Antibody Recognition of a Helical Surface on NifU: Substitutions in a Modelled Fv

A single glutamate stands out on this surface: in the starting model, one antibody loop touches it with a basic side chain, a histidine and two aliphatic residues. It belongs to the nitrogen fixation protein NifU, a scaffold on which iron–sulfur clusters are assembled. The binder is an antibody Fv, with a heavy chain (HC) and a light chain (LC). All structures and binding effects described here are computed; nothing was measured.

Target, NifU: MDMYAETILEHYRHPHNHGKLAGNVEHRESNPLCGDVITIYLMIENNKVKDVKFVGKGCAISQAATSLLTDEIKGKSLDEIKNLDKQFALELLGVEISAARMKCALLGIKALKLTVYDYLTRQDKTLKEKEFEVEDA

Starting Fv, the first template: VH: QVQLQQSGAEVMKPGASVKISCKGTGYDGDNYKIEWVKQRPGHGLERIGEIKLKNGKTNYNEKFRGKATFTADKSSKTAYMQLSSLTSEDSAVYYCARLHLVKYALAYWGQGTSVTVSS VL: DVLMTQTPLSLPVSLGDQASISCRSSQSLLSDNGNNYLEWYLQKPGQSPKLLIYKASRRQSGVPDRFSGSGSGTDFTLKISRVEAEDLGVYYCFQTGSTQYTFGGGTKLEIK

The predicted pose of the binder on its target:
């Protein structure tokens, strides 16, 4: 039995950090190709993620990946989150992701990085969204 | 299956240099770190340092600064460690290992490369 | 650098016994995200080290459930509930909670 597949099913059925959060920034992303929607809620303090929650609908891969992601990013600095990439998301899932499912697999990390972008642009309007892109997302 | 294949055993004379390779297979991308570890006969494991394959950035244990030099070829997914000015203290098995990005632990290890320095 | 102290240095056991190995760090390995960046490795004779436990208590894929890790901050323990012959070798703790990763000195698990 592949332990990663069991972990994905567990996070799909019982997502961690699920719900809304009365934080200081939120961002909604959708992927019309797979019909998935994810909203990330963050409480950011001292340039770090103090708390995170998410809500969403979609396939097991997108929801489980986001659930797994939220377990790993609490306490990270905003610069660390800015530098997360496709390879981090794929190692988070631990299974092979087809090209057809890639956008679903990356939706959560895309939403997270854009949430951080939205927060940072309140203080620095010269920041470019391109700096927060995720390859193939 | 992620695998790390190291170059073969080396027998060297004092004062020489040796270059050990560590080739990764079974994964895509280059955004990972290769750790280098020394183990002298009858001794424990000792971290030498690391190289990030994507940009060549290194982090050395200060004890090995000047002794070990890391390079990498990301197109072939191969990391290298050169040991210079060899002495009998450098006789050891040298391992490479890859840090898993999420677990943040050495999940993948090479088979080891024995270096013997004899006069 | 973070100093890692393992005890005991040698742990003789009979097959079927419980074994317990301690690792202490000179600095806390607990991150703001609640993870302790402490790992356990087993090196069997003639083999490369093998990851057993990561983030103090999480078992690596393929590691039997008789292995368990516990602890937080500076004090960590690896337990083997029923030692089997394949468990013999040298156990190392390793920290990745600082900028310079360091090994403990090792604990040799051997038959009485």
């Amino acid at each position: 039995m592949d332990m990663y597949a069991e972990t994905i099913l567990e996070h799909y059925r019982h997502p961690h950090n699920h719900g809304k959060l009365a934080g200081n920034v939120e961002h909604r992303e959708s992927n019309p190709l797979c019909g998935d929607v994810i909203t990330i809620y963050l409480m950011i303090e001292n340039n770090k993620v103090k708390d995170v929650k998410f809500v969403g609908k979609g396939c097991a891969i997108s929801q489980a990946a986001t659930s797994l992601l939220t377990d790993e990013i609490k306490g990270k600095s905003l610069d660390e989150i800015k530098n997360l990439d496709k390879q981090f998301a794929l190692e988070l899932l631990g299974v092979e992701i087809s090209a057809a499912r890639m956008k679903c697999a990356l939706l959560g990390i895309k939403a997270l990085k854009l949430t951080v972008y939205d927060y940072l642009t309140r203080q620095d309007k010269t920041l470019k969204e391109k700096e927060f892109e995720v390859e193939d997302a | 299956q992620v695998q790390l294949q190291q170059s073969g055993a080396e027998v060297m004379k004092p004062g020489a240099s040796v270059k050990i390779s560590c080739k990764g297979t079974g994964y895509d991308g280059d955004n990972y770190k290769i750790e280098w570890v020394k183990q002298r006969p009858g001794h424990g494991l000792e971290r030498i340092g690391e190289i990030k394959l994507k940009n060549g950035k290194t982090n050395y244990n200060e004890k090995f600064r000047g002794k070990a030099t890391f390079t990498a070829d990301k197109s072939s997914k191969t990391a290298y460690m050169q040991l210079s000015s060899l002495t009998s203290e450098d006789s050891a098995v040298y391992y490479c290992a890859r840090l898993h990005l999420v677990k943040y632990a050495l999940a993948y290890w090479g088979q080891g490369t024995s270096v013997t320095v004899s006069s | 650098d973070v100093l890692m102290t393992q005890t005991p240095l040698s742990l003789p056991v009979s097959l079927g016994d419980q074994a317990s190995i301690s690792c202490r760090s000179s600095q806390s390995l607990l991150s703001d995200n609640g993870n302790n960046y402490l790992e356990w490795y087993l090196q069997k004779p003639g083999q490369s080290p093998k990851l057993l436990i990561y983030k103090a208590s999480r078992r690596q894929s393929g590691v039997p459930d008789r292995f368990s890790g516990s602890g937080s901050g500076t004090d960590f323990t690896l337990k083997i509930s029923r030692v089997e012959a394949e468990d013999l070798g040298v156990y190392y703790c390793f920290q990745t909670g600082s900028t310079q990763y360091t090994f403990g000195g090792g604990t040799k698990l051997e038959i009485k």

Residues are numbered sequentially along each chain, not by an antibody scheme. The glutamate is NifU Glu91. In the starting model, HC Arg98 in CDR-H3 formed a salt bridge with it, while HC Val102 lay against Glu72, Phe88, Glu91 and Leu92 of the target. HC Leu101 contacted Gln87, Phe88 and Glu91. At the edges, HC Asn31 reached Asp85 and Gln87, LC Asp32 paired with Lys48, and LC Lys55 paired with Glu72. Each mutant below is compared with the template, the best design up to that point.

1. The first substitution, HC p.His100Asn, fell in CDR-H3, where His100 rested against target Glu91. Asparagine is smaller, polar and not aromatic. The mutant was a much poorer predicted binder, and the template was kept. The model gave no reliable placement for the new side chain, so its contacts cannot be described; loss of the larger ring's contact surface may have contributed.

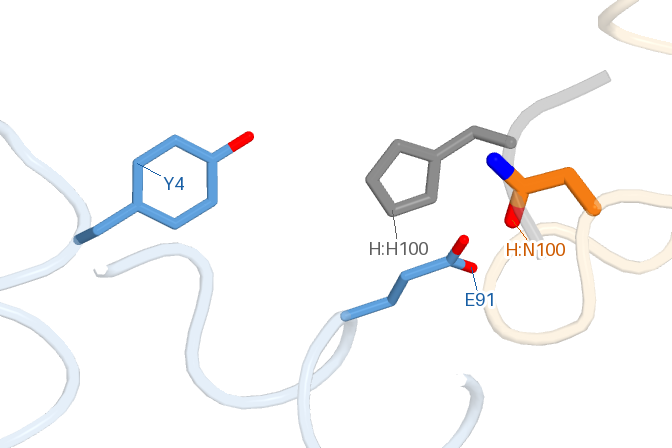
HC p.His100Asn beside NifU Tyr4 and Glu91, with the old side chain in gray, the new one in orange and target residues in blue. Dashes in these pictures mark polar contacts in a single prediction; the discussion ignores those that don't recur across predictions.

2. In CDR-L1, LC p.Asp32Ser replaced an acidic residue that formed a salt bridge with target Lys48. The calculation disfavored the mutant, and the template stayed unchanged. Serine's position was not predicted with confidence. It is polar but uncharged, so it could not restore the attraction to lysine, which is a plausible reason for the result.

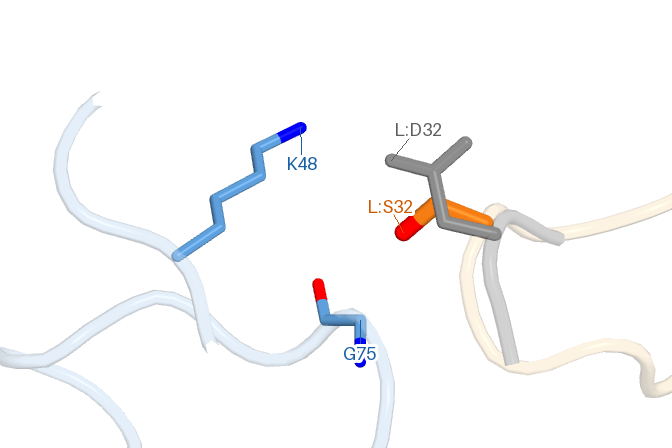
LC p.Asp32Ser near NifU Lys48 and Gly75, with the mutant laid onto the earlier design's pose.

3. HC p.Leu53Ile exchanged one aliphatic side chain for its isomer in CDR-H2, at a position with no steady contact to the target. The mutant was predicted to bind more weakly and was not carried forward. No trustworthy pose emerged for Ile53, and since Leu53 had no steady target contact to lose, the contacts do not explain the result.

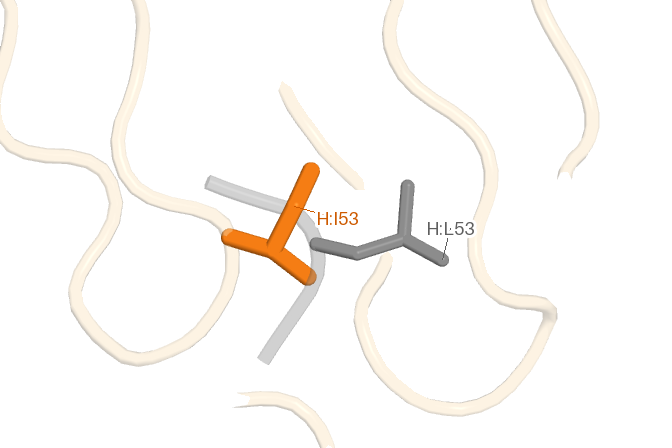
HC p.Leu53Ile in CDR-H2, where no target residue is close enough to be drawn.

4. LC p.Asp32Asn returned to the CDR-L1 aspartate and its salt bridge with target Lys48. Asparagine is close to aspartate in size but carries no charge. Binding was again predicted to be impaired, and the template remained in place. Asn32 made only a marginal contact with target Gly75. As with serine, the missing negative charge is a reasonable explanation.

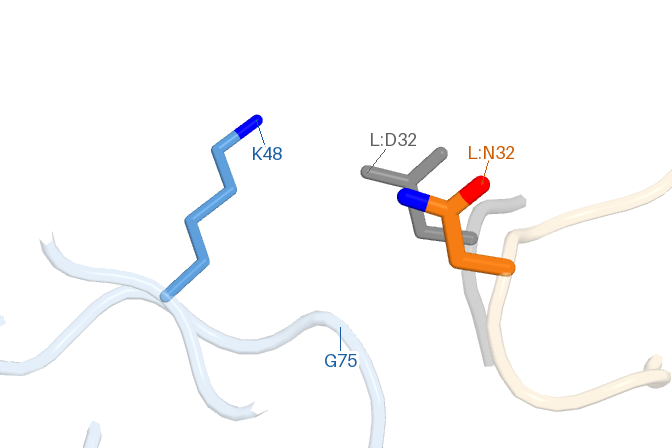
LC p.Asp32Asn near NifU Lys48 and Gly75.

5. Two heavy-chain substitutions were combined in HC p.Tyr32Arg/p.Val102Ile. Tyr32, in CDR-H1, had slight contact with target Gln87; Val102, in CDR-H3, lay against Glu72, Phe88, Glu91 and Leu92. The modelled interface deteriorated sharply, and the mutant was dropped. Neither new side chain was placed reliably. The pair changed both charge and aliphatic bulk, and the result cannot be assigned to either substitution.

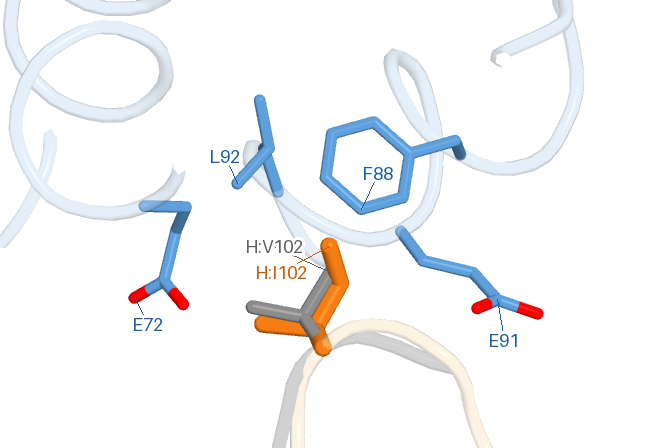
HC p.Val102Ile, from the double mutant, beside NifU Glu72, Phe88, Glu91 and Leu92.

6. The next mutant, HC p.Asn31Lys/LC p.Lys55Met, altered both chains. HC Asn31, in CDR-H1, hydrogen-bonded to target Asp85 and, through its backbone, to Gln87. LC Lys55, in CDR-L2, formed a salt bridge with Glu72. Predicted binding was far weaker, so the template was retained. The new contacts could not be assigned confidently. Methionine cannot replace lysine's charge, but whether that or the change at HC 31 mattered more is unresolved.

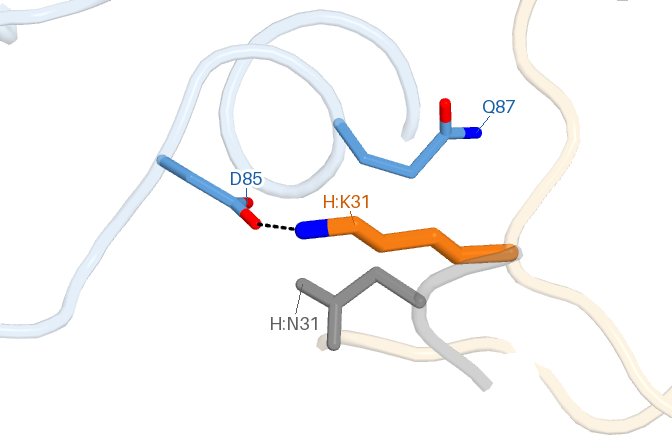
HC p.Asn31Lys, from the double mutant, beside NifU Asp85 and Gln87.

7. HC p.Val102Ala/LC p.Arg59Tyr revisited the CDR-H3 valine, with its contacts to target Glu72, Phe88, Glu91 and Leu92, and also changed a CDR-L2 arginine that just grazed Met3. The calculation strongly disfavored the mutant, which was set aside. Neither replacement had a dependable pose. Alanine offers less nonpolar surface than valine, which may have played a part, but the light-chain change prevents a firm attribution.

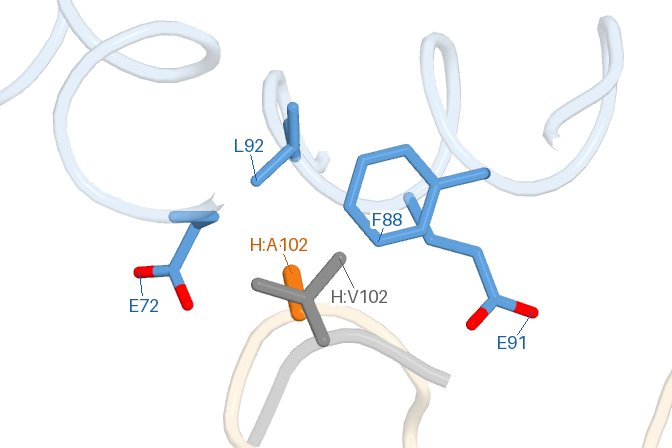
HC p.Val102Ala, from the double mutant, beside NifU Glu72, Phe88, Glu91 and Leu92.

8. HC p.Asp28Ser substituted a small, neutral side chain for an acidic one in CDR-H1, where Asp28 made only slight contact with target Gln87. This mutant was a better predicted binder and became the new template. The Ser28 backbone hydrogen-bonded to Gln87, and its side chain to the backbone of Ile97. Elsewhere, HC Lys54 gained a salt bridge with Glu135 and LC Asn33 a hydrogen bond to Glu80, while LC Asp32 exchanged its salt bridge with Lys48 for a backbone hydrogen bond to that residue. Removing a negative charge close to target Glu96 may have helped.

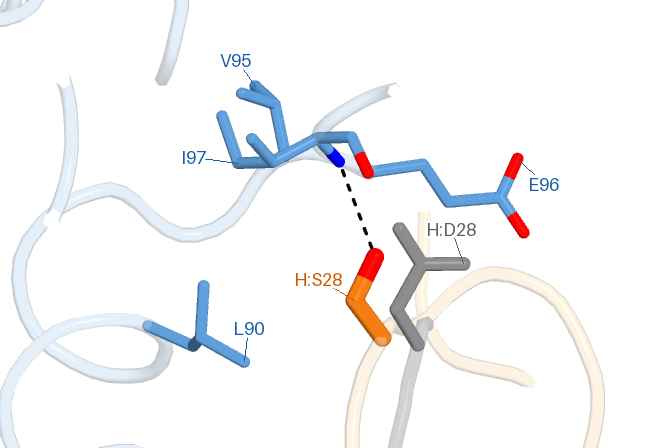
HC p.Asp28Ser near NifU Leu90, Val95, Glu96 and Ile97, with the old binder laid onto the new pose.

9. HC p.His100Asn was then tried on the new template, in which His100 still lay against target Glu91. The mutant was predicted to bind much more weakly, and the template did not change. This time Asn100 was placed, with a hydrogen bond to Glu91. That one polar contact evidently did not secure a better prediction, and the contacts alone do not show why.

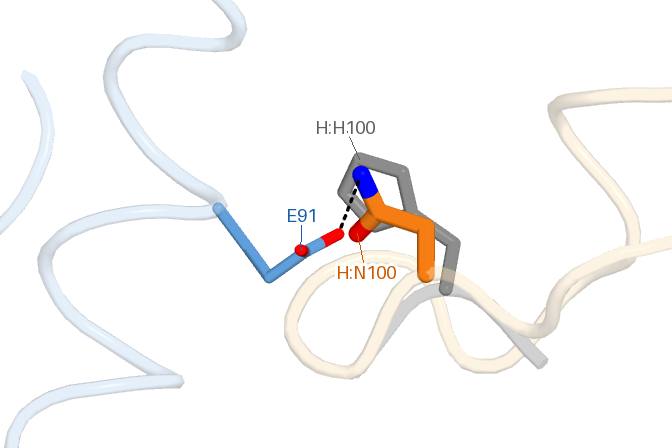
HC p.His100Asn beside NifU Glu91, modelled on the template carrying HC Ser28.

10. HC p.Lys57Glu/p.His100Asn joined the same CDR-H3 substitution to a charge reversal at Lys57 in CDR-H2, which had no steady target contact. His100 again began against target Glu91. The double mutant was a poorer predicted binder and was not adopted. Glu57 also lacked a steady contact, while Asn100 hydrogen-bonded to Glu91. The contacts do not separate the two effects.

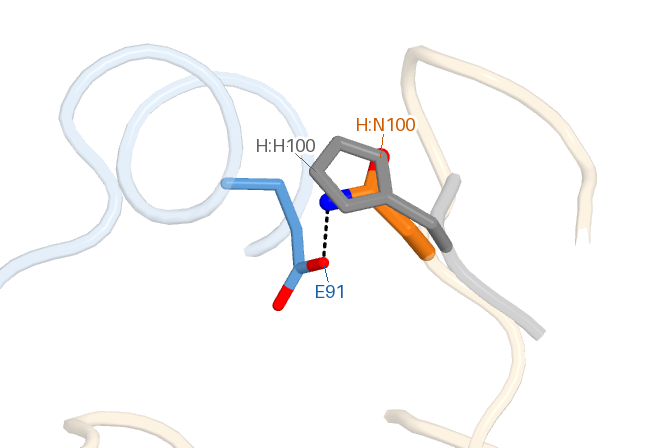
HC p.His100Asn beside NifU Glu91, from the double mutant with HC p.Lys57Glu.

11. In HC p.His100Asn/LC p.Gln100Pro, the heavy-chain histidine against target Glu91 was replaced together with a CDR-L3 glutamine that had no steady target contact. The modelled interface deteriorated, leaving the template as it was. HC Asn100 now had only a faint contact with Glu91, and LC Pro100 made none that was steady. The weaker contact at Glu91 fits the outcome, but the proline's contribution is unknown.

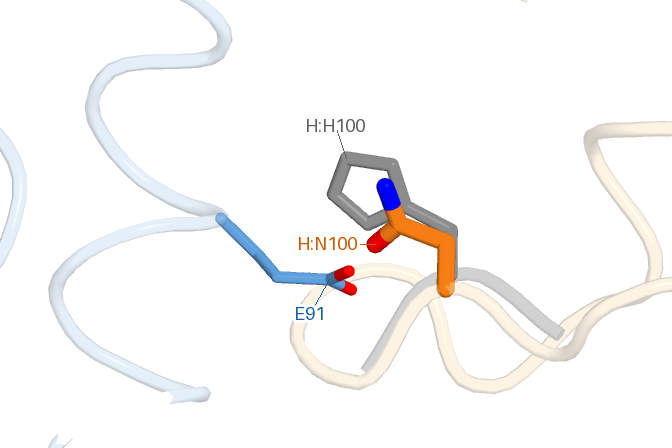
HC p.His100Asn beside NifU Glu91, from the double mutant with LC p.Gln100Pro.

12. LC p.Asn33Lys changed the CDR-L1 asparagine that hydrogen-bonded to target Glu80. Binding was predicted to be severely impaired, and the mutant was rejected. Lys33 had no reliable pose. A positive charge might seem suited to Glu80, but target Lys76 is also nearby; repulsion from it, or the greater length of lysine, could have outweighed any attraction.

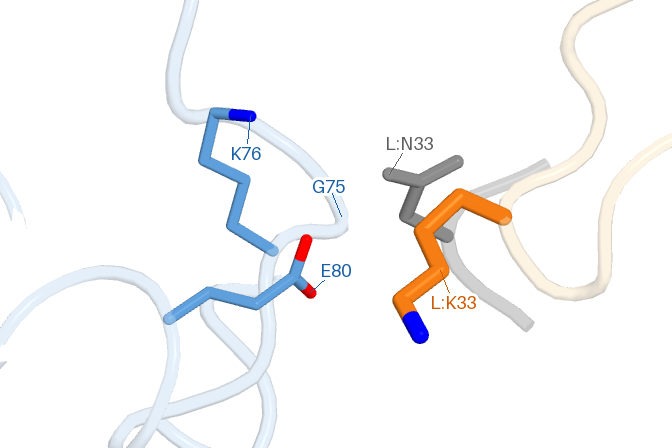
LC p.Asn33Lys near NifU Gly75, Lys76 and Glu80.

13. HC p.Asn31Pro tested the CDR-H1 asparagine on its own. Asn31 hydrogen-bonded to target Asp85, made a backbone hydrogen bond to Gln87 and rested against Gln87. The mutant was a far poorer predicted binder, so the template stood. No pose for Pro31 could be trusted. Proline lacks asparagine's polar side chain, which probably made it a poor replacement here.

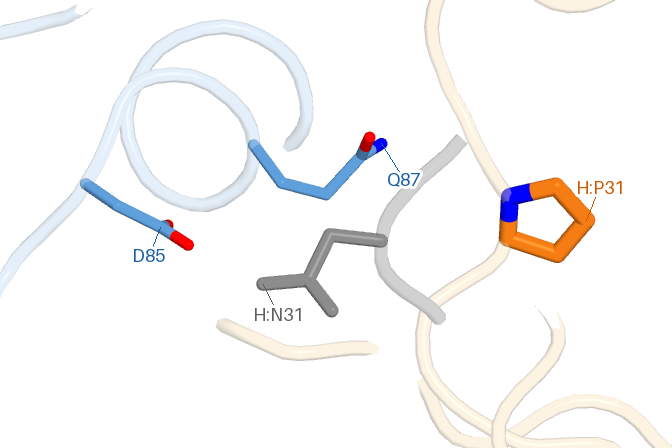
HC p.Asn31Pro beside NifU Asp85 and Gln87, with the mutant laid onto the earlier design's pose.

14. HC p.Leu101Val/LC p.Ser31Ala paired a shorter aliphatic residue in CDR-H3 with the loss of a hydroxyl in CDR-L1. HC Leu101 lay against target Gln87 and Glu91 and made a backbone hydrogen bond to Glu91; LC Ser31 had no steady contact. The calculation favored this mutant, which became the template. Val101 kept all of Leu101's listed contacts, Ala31 gained none, and LC Asp32 lost its backbone hydrogen bond to Lys48. The contacts do not explain the gain or show which substitution produced it.

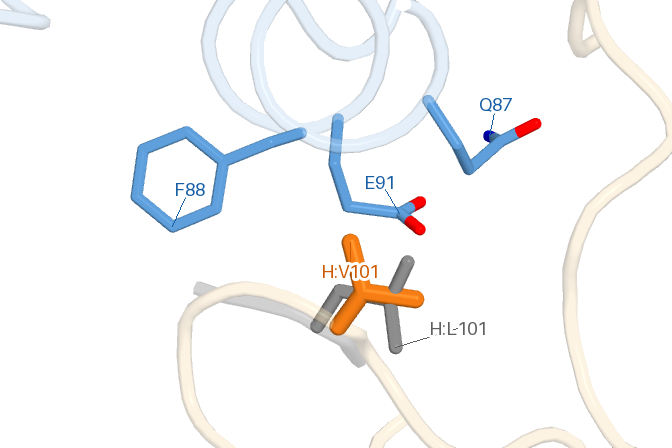
HC p.Leu101Val, from the double mutant, beside NifU Gln87, Phe88 and Glu91.

15. HC p.His100Asn was examined once more, now with HC Val101 and LC Ala31 in the template and His100 still against target Glu91. The mutant was predicted to bind more tightly and replaced the template. Asn100 also lay against Glu91, although LC Arg58 lost a salt bridge with Glu72. The same substitution had failed on earlier templates, so its effect appears to depend on its surroundings; the contacts do not reveal how.

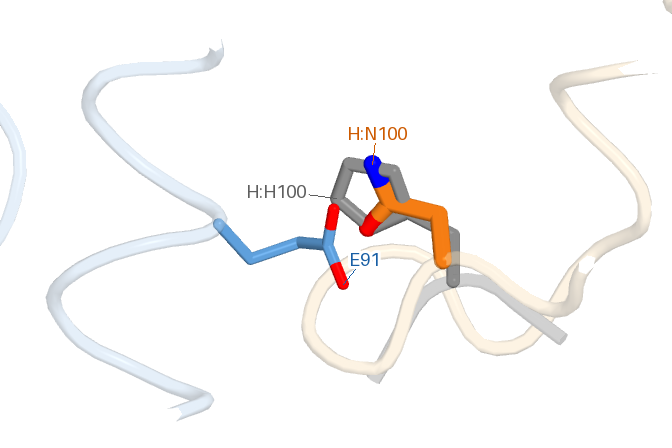
HC p.His100Asn beside NifU Glu91, modelled with HC Val101 and LC Ala31.

This last mutant was the best design overall, and a far better predicted binder than the starting Fv. It carries HC p.Asp28Ser/p.His100Asn/p.Leu101Val and LC p.Ser31Ala.

Final Fv: VH: QVQLQQSGAEVMKPGASVKISCKGTGYSGDNYKIEWVKQRPGHGLERIGEIKLKNGKTNYNEKFRGKATFTADKSSKTAYMQLSSLTSEDSAVYYCARLNVVKYALAYWGQGTSVTVSS VL: DVLMTQTPLSLPVSLGDQASISCRSSQSLLADNGNNYLEWYLQKPGQSPKLLIYKASRRQSGVPDRFSGSGSGTDFTLKISRVEAEDLGVYYCFQTGSTQYTFGGGTKLEIK

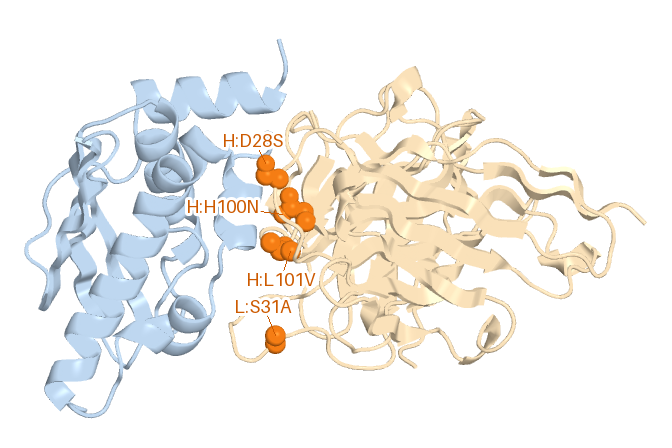
The final complex, with NifU in pale blue, the Fv in pale orange and the side chains that differ from the start as orange spheres.

The predictions favor a binder that centers CDR-H3 on NifU Glu91. HC Arg98 supplies the opposite charge, and HC Val101 and Val102 supply compact aliphatic surface, with Val102 also reaching Glu72, Phe88 and Leu92. Keeping valine at 102 is the cautious choice, since the isoleucine and alanine mutants both fared much worse, though each carried a second substitution. At HC 100, asparagine was favored only after HC Val101 and LC Ala31 arrived together, so that position should be judged in context.

In CDR-H1, the predictions favor a small, neutral, polar residue at HC 28, where serine reaches Gln87 and Ile97, and asparagine at HC 31, facing Asp85 and Gln87. Proline at HC 31 is best avoided; lysine there is also doubtful, but was tested only alongside another change. HC Lys54 suits acidic Glu135. On the light chain, Asn33 suits Glu80, and lysine is a poor substitute.

The lesson at LC 32 is less settled. Removing the negative charge was disfavored in the starting design, yet the final interface no longer relies on a confident contact between Asp32 and Lys48. More broadly, a plausible new hydrogen bond did not guarantee a better prediction, and HC Leu53 shows that a residue without steady target contact may still be costly to change.